The target is ribosomal-protein-S18p-alanine acetyltransferase from Moraxella: MVKKKSAICDRDFELICQKIAELERSVMPDDPWSATAIQEVLSQFGAGLLINIEGEPNADLGSAVIRGYCIYQIIFEDSELHRIGTHPNFRRQGIARQLLDELIYQVRQAHCQQLLLEVRADNTAAIKLYHQVGLEPFGVRKNYYTSGETICDALIMRLVLNNAKD

The starting binder is an 85-residue minibinder: ESRVARRRREYEEKAEEKGIDLSRVEEILENQSAEEALELLEKLDPDRAEEVEATGNPEAITNALFRAIIFGESDPVREYVEELR

Predicted starting complex, target first:
Amino acid sequence: MVKKKSAICDRDFELICQKIAELERSVMPDDPWSATAIQEVLSQFGAGLLINIEGEPNADLGSAVIRGYCIYQIIFEDSELHRIGTHPNFRRQGIARQLLDELIYQVRQAHCQQLLLEVRADNTAAIKLYHQVGLEPFGVRKNYYTSGETICDALIMRLVLNNAKD
Amino acid sequence: ESRVARRRREYEEKAEEKGIDLSRVEEILENQSAEEALELLEKLDPDRAEEVEATGNPEAITNALFRAIIFGESDPVREYVEELR
Repeated sequence: MVKKKSAICDRDFELICQKIAELERSVMPDDPWSATAIQEVLSQFGAGLLINIEGEPNADLGSAVIRGYCIYQIIFEDSELHRIGTHPNFRRQGIARQLLDELIYQVRQAHCQQLLLEVRADNTAAIKLYHQVGLEPFGVRKNYYTSGETICDALIMRLVLNNAKD
Repeated sequence: ESRVARRRREYEEKAEEKGIDLSRVEEILENQSAEEALELLEKLDPDRAEEVEATGNPEAITNALFRAIIFGESDPVREYVEELR
């Protein structure tokens, strides 16, 4: 089940950030975010968190297994997906898609005009997922990802969100 | 630079120009209920409040309120900004 940051109390919030930081080490091994970095991002205006947790709706968040996470930000009419990850043991179960669908719902409800993200140009699985929900190529940042000896462009993708209120 | 980063720079520059303490404003917005935020927005920008009230979305309300505080030039906004400091 997917939960928003606003449904997480302060004590559980710190623990959730620690759990996400641990996931980051396996999901994003080249550049994992620390728990402190995640807390700092989520303290910014318009920052949001979605988590997919295993279990019943009222499960104790402190002991919950996080199957996936999504960190985003909304500032006025603009939104950006900062981070999305799926626990390695729960891949290919539609978790990233569920998080992305919920993100798109949230940014539409906030009346955003667009959703942007940056993704490694060689991450074909993620790009395919983003295309499936309507994101389209919008730009390229050459040689943006430089971890190790591997250099890779960043593909900037955009979902245009309808300006009409209806 | 992403559009979100550009938006952040824009409101940071405007707040500095007006002498607004962003940390104070962000703290207030974080600790308000959606109902409290809408009530304040009705005082600061009633047309915008009517528009976002129909959504029922706390993020849309908070977003509109933050924008009104930072960029608004009406007398209610100026009075509210003075009360913050």

The site centers on the target's exposed Phe45 and Phe76, with Ile75 and the acidic Glu77, Asp78 and Glu80 alongside. The binder meets it mainly through its first and fifth helices. All structures here are predicted, and every binding verdict is computed from their interfaces, not measured.

The first step puts proline in place of the binder's Glu1, methionine in place of Arg3 and histidine in place of Glu59, and the model finds binding less likely. No reliable complex emerges. Arg3 and Glu59 had formed salt bridges with the target's Asp78 and Lys4, so lost charge pairing may be responsible, though the mutations cannot be separated.

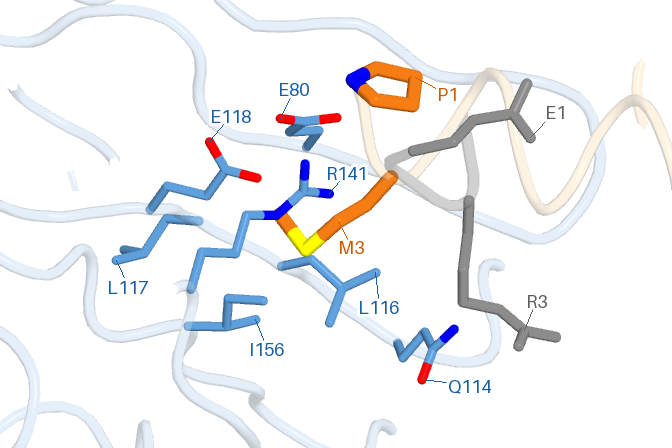
Methionine replacing Arg3 and proline replacing Glu1 near the target's Glu80, Leu116 and Arg141, with old side chains gray, new ones orange and target residues blue. In every panel, a dashed line is a polar contact in that particular model; the text follows the consensus of the predictions, so the two can differ.

Valine in place of Tyr11 makes the binder less likely to bind, by the model. The tyrosine lay against the target's Ile75 and Phe76, and the variant has no dependable placement. In this setting, valine may be too short to cover that patch.

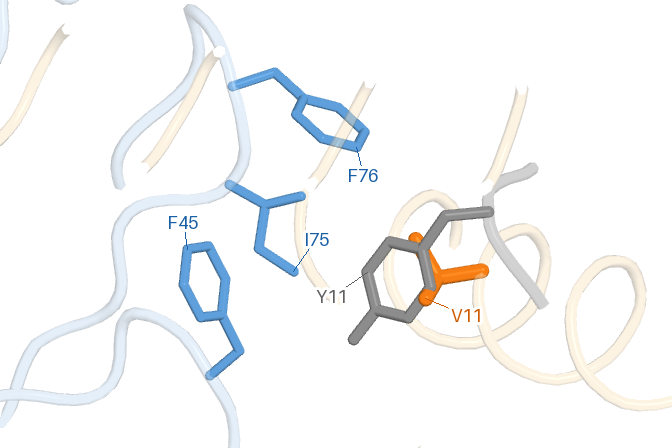
Valine replacing Tyr11 beside the target's Phe45, Ile75 and Phe76.

With isoleucine in place of Val4 and tyrosine in place of Phe71, predicted binding becomes more likely. Position 4 still rests on the target's Gln73, Ile75 and Asp78 through Glu80, and position 71 on Phe76, while the binder's Arg8 gains a hydrogen bond to the target's Gln44. Slightly larger side chains may fill the same spaces better. Both mutations enter the parent sequence.

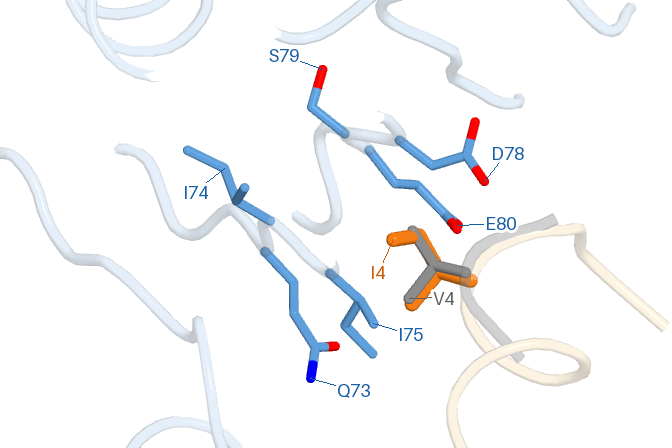
Isoleucine replacing Val4 among the target's Gln73, Ile75, Asp78 and Glu80.

Next come lysine in place of Arg7 and glutamate in place of Ala54, and the model rates the pair more likely to bind. Lysine keeps the salt bridges to the target's Glu77 and Asp78 and adds packing against Asp78; position 54 has no lasting contact either way. The binder's Thr55 gains a hydrogen bond to the target's His111, and Thr62 meets Phase-forming neighbor Phe45. Both mutations are kept, with the credit unresolved.

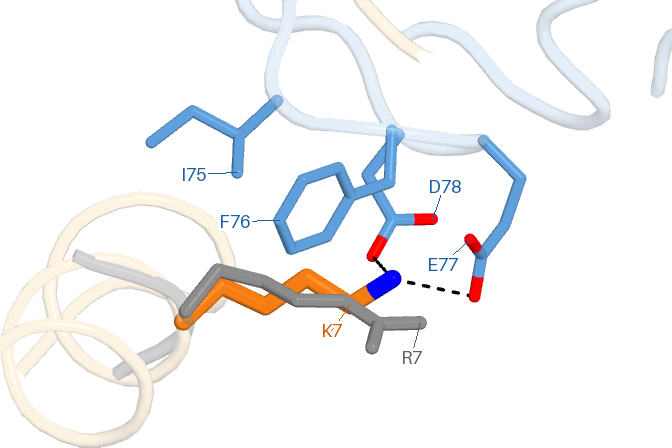
Lysine replacing Arg7 by the target's Ile75, Glu77 and Asp78.

Asparagine in place of Arg8, together with alanine in place of Phe66, leaves the design far less likely to bind in the prediction. Arg8 had hydrogen-bonded to the target's Gln44 and Gln73, and Phe66 had touched both Phe45 and Phe76. With polar and aromatic contacts altered at once, the model cannot settle on a complex.

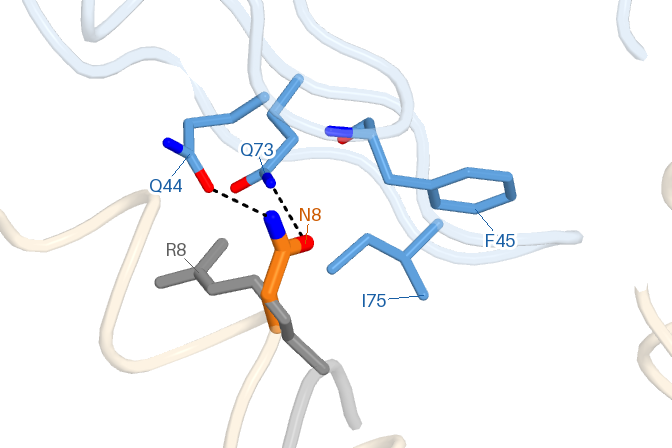
Asparagine replacing Arg8 near the target's Gln44 and Gln73.

Proline in place of Arg8 makes modelled binding far less likely. No convincing arrangement is found. Proline cannot supply arginine's hydrogen bonds and, lacking a backbone NH, probably distorts the first helix.

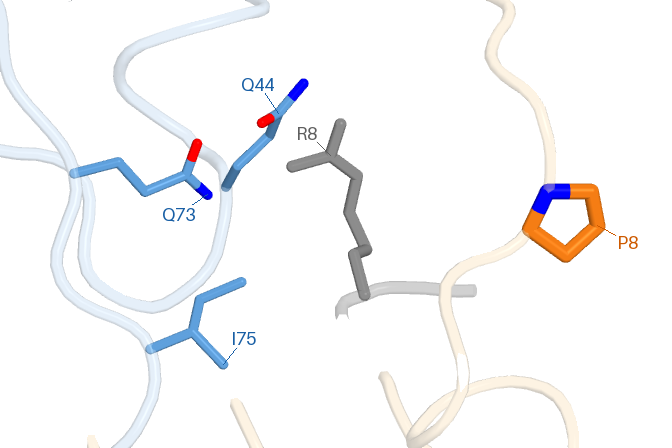
Proline replacing Arg8, laid onto the earlier design's pose, near the target's Gln44, Gln73 and Ile75.

Arginine in place of Lys7, with alanine in place of Glu13, leaves the predicted chance of binding about the same. Arginine makes the same salt bridges to the target's Glu77 and Asp78, and position 13 stays clear of the interface. Either positive side chain seems to serve, and the parent sequence stands.

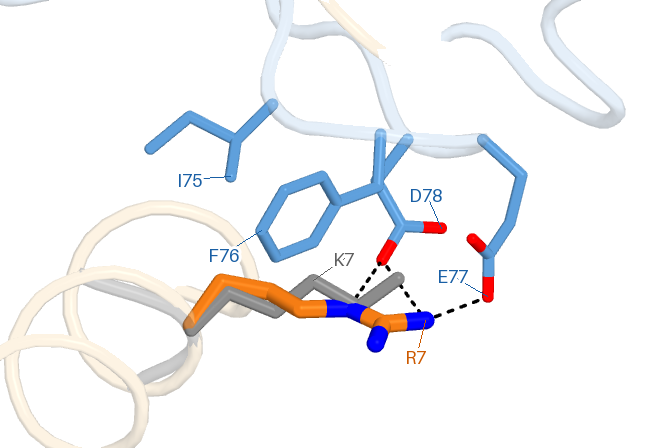
Arginine replacing Lys7 by the target's Glu77 and Asp78.

The next step places methionine in place of Gln32 and alanine in place of Phe66; by the model, binding is far less likely. The variant has no trustworthy docked position. Gln32 made no persistent target contact, so suspicion falls on removing the ring that met the target's Phe45 and Phe76, though that mutation is not tested alone.

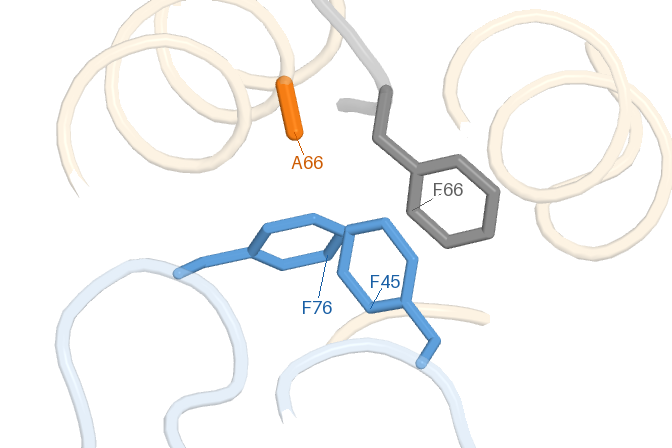
Alanine replacing Phe66 opposite the target's Phe45 and Phe76.

Given arginine in place of Glu26 and serine in place of Phe66, the binder is again predicted far less likely to bind. Position 26 shifts from grazing the target's Phe45 to grazing Ser43, and the serine reaches Phe45 but not Phe76. The binder's Tyr11 picks up Phe45, but Thr62 loses it, and Thr55 and Ala60 lose contacts with the target's His111. A small polar group may suit this aromatic patch poorly.

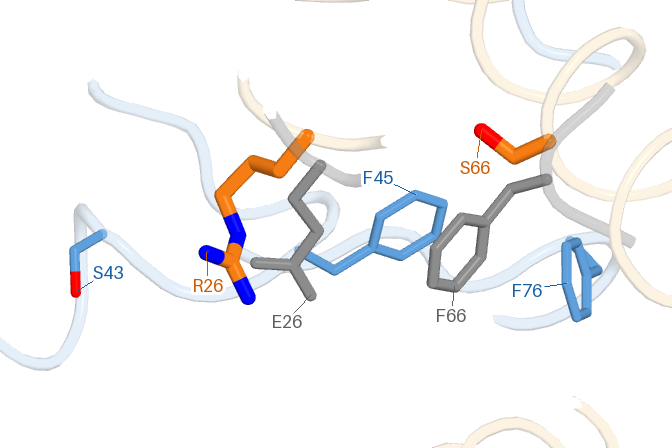
Serine replacing Phe66 and arginine replacing Glu26 near the target's Ser43, Phe45 and Phe76.

Valine in place of Tyr11, glycine in place of Asn57 and alanine in place of Phe66 together make binding more likely, by the model. Val11 now lies against the target's Phe45 and Phe76, which Ala66 only brushes, and Gly57 just skims Gln109. The binder's Leu22 and Glu26 close on Phe45 and Arg8 on Ile75, while Thr55 and Thr62 lose their contacts. The valine and alanine each appeared in poorer designs, so shrinking both aromatics together may let the target's rings settle differently, although glycine could also contribute. All three are carried forward.

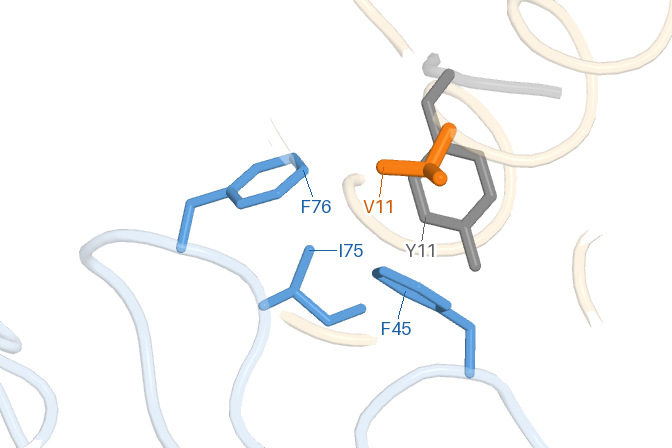
Valine replacing Tyr11 against the target's Phe45, Ile75 and Phe76.

Methionine in place of Arg67 is less likely to bind, the model says. It preserves the packing on the target's Phe76 but gives up the salt bridge to Glu77, which suggests that the charge matters here.

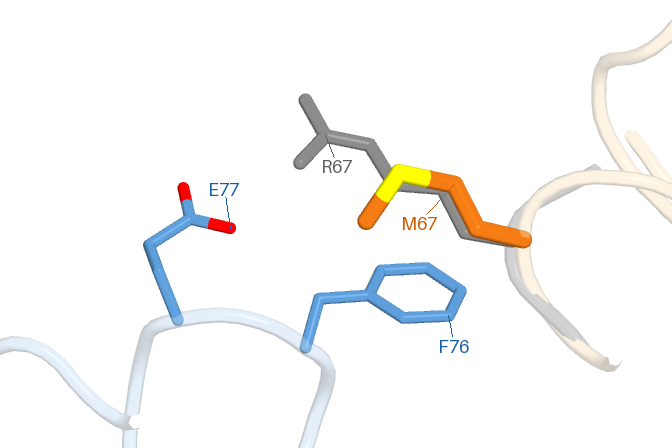
Methionine replacing Arg67 beside the target's Phe76 and Glu77.

With valine in place of Asn63, the modelled likelihood of binding is essentially unchanged. Valine still touches the target's Phe76 but drops the hydrogen bonds to the backbone of Phe76 and Ala110. Nonpolar contact may offset that loss. The parent sequence retains asparagine.

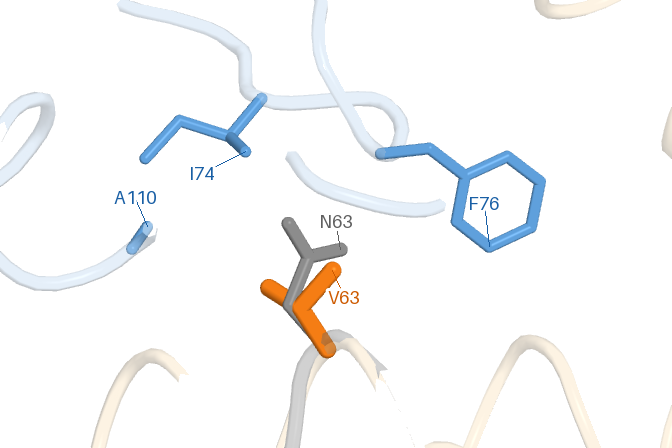
Valine replacing Asn63 near the target's Ile74, Phe76 and Ala110.

Tyrosine in place of Glu1 lowers the predicted likelihood of binding. The backbone hydrogen bond to the target's Arg141 survives, and the binder's Ile4 gains one to Glu80, while Arg3 stops packing against Asp78. The contacts give no clear explanation, though a negative charge near Arg141 may help.

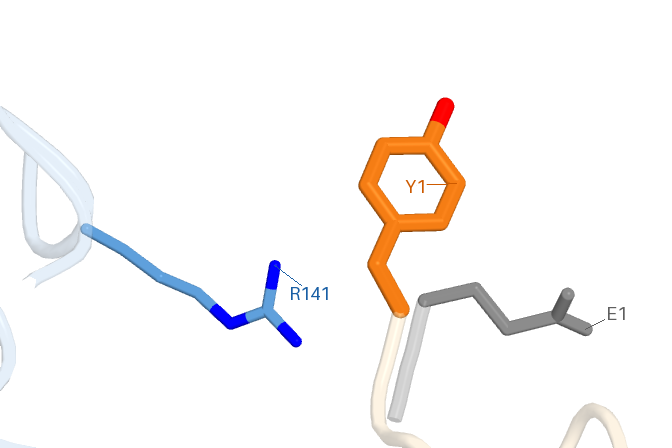
Tyrosine replacing Glu1 next to the target's Arg141.

Isoleucine in place of Arg8 and phenylalanine in place of Asn63 yield a design the model considers far less likely to bind. Ile8 touches the target's Gln73 and Ile75 but loses the hydrogen bond to Gln44. Phe63 leaves the target's Phe76 for Ile74 and Ala110 and forfeits the backbone hydrogen bonds, though the binder's Thr55 regains its bond to His111. Since valine was tolerated at 63, bulk there or lost polarity at 8 is the likelier cause.

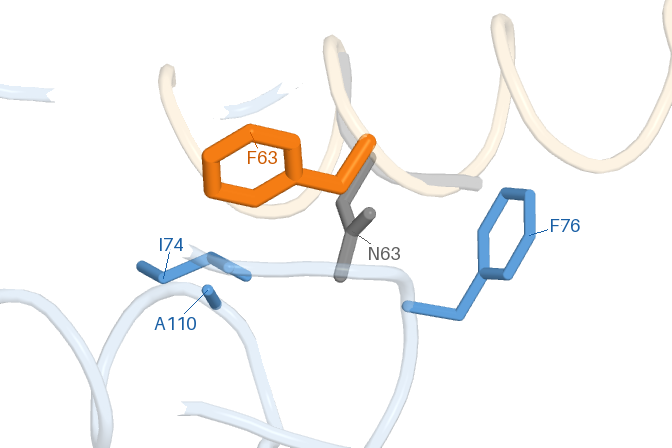
Phenylalanine replacing Asn63 among the target's Ile74, Phe76 and Ala110.

Histidine in place of Glu59, on its own, makes binding less likely in the model. Contact with the target's Gln109 and Ala110 persists, but the salt bridge to its Lys4 disappears, pointing to a preference for an acid.

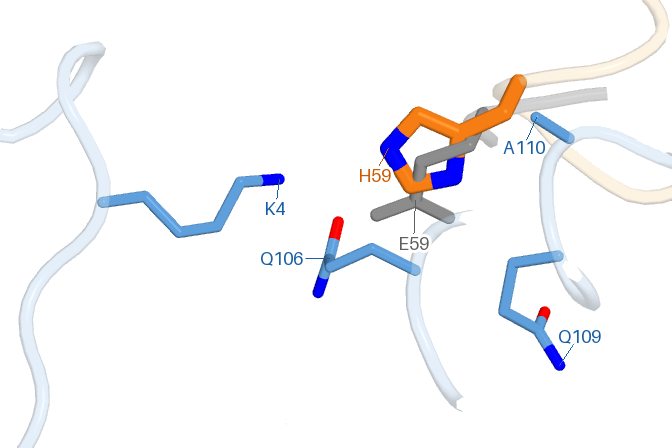
Histidine replacing Glu59 near the target's Lys4, Gln109 and Ala110.

Asparagine in place of Arg8, now alone, makes predicted binding more likely. The hydrogen bond moves from the target's Gln44 to Gln73, and contact with Ile75 remains. The shorter polar side chain may suit the repacked interface; its earlier poor showing came with Ala66 while Tyr11 and Asn57 were still present. The mutation is kept.

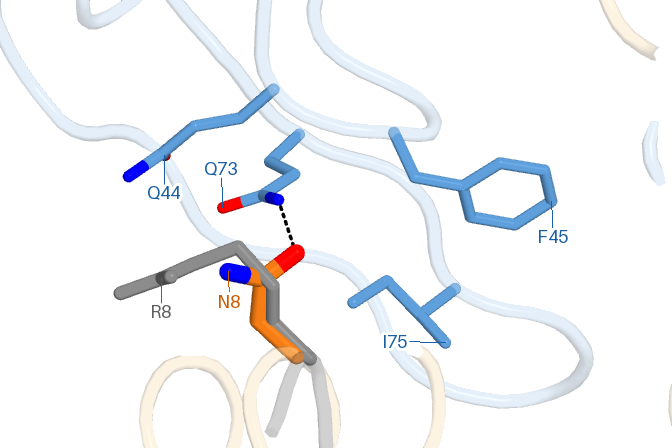
Asparagine replacing Arg8 beside the target's Gln44, Gln73 and Ile75.

This gives the best design of the run, confidently placed and, by the model, far more likely to bind than the start: ESRIARKNREVEEKAEEKGIDLSRVEEILENQSAEEALELLEKLDPDRAEEVEETGGPEAITNALARAIIYGESDPVREYVEELR

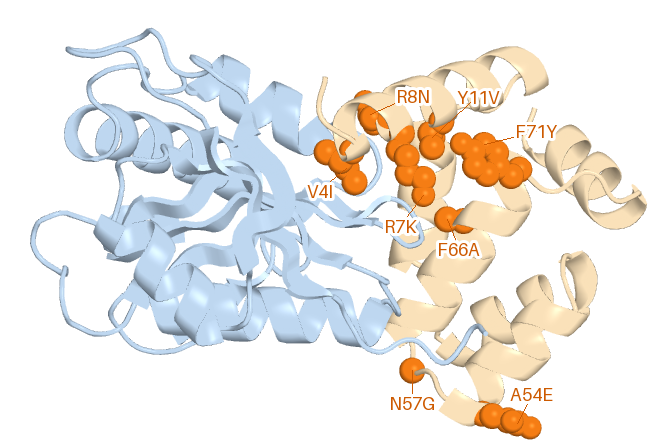
The final complex, with the target pale blue, the binder pale orange and side chains that differ from the start as orange spheres.

The predictions favor a binder that surrounds the target's Phe45 and Phe76 with nonpolar surface, here from Val11, Leu22, Ile70 and Tyr71, and sets Ile4 against the target's strand around Ile75. They favor positive side chains at binder positions 3, 7 and 67, facing the target's Glu77 and Asp78, a small hydrogen-bonding residue at 8 and a compact one at 63. Glutamate is preferred over the alternatives tried at 1 and 59, although the salt bridge to the target's Lys4 is absent from the final model. They disfavor proline in the first helix, removing the charge at 67 and, less certainly, a bulky ring at 63. Shrinking Tyr11 or Phe66 without the other also fares poorly; small residues there are favored only in combination, alongside Gly57.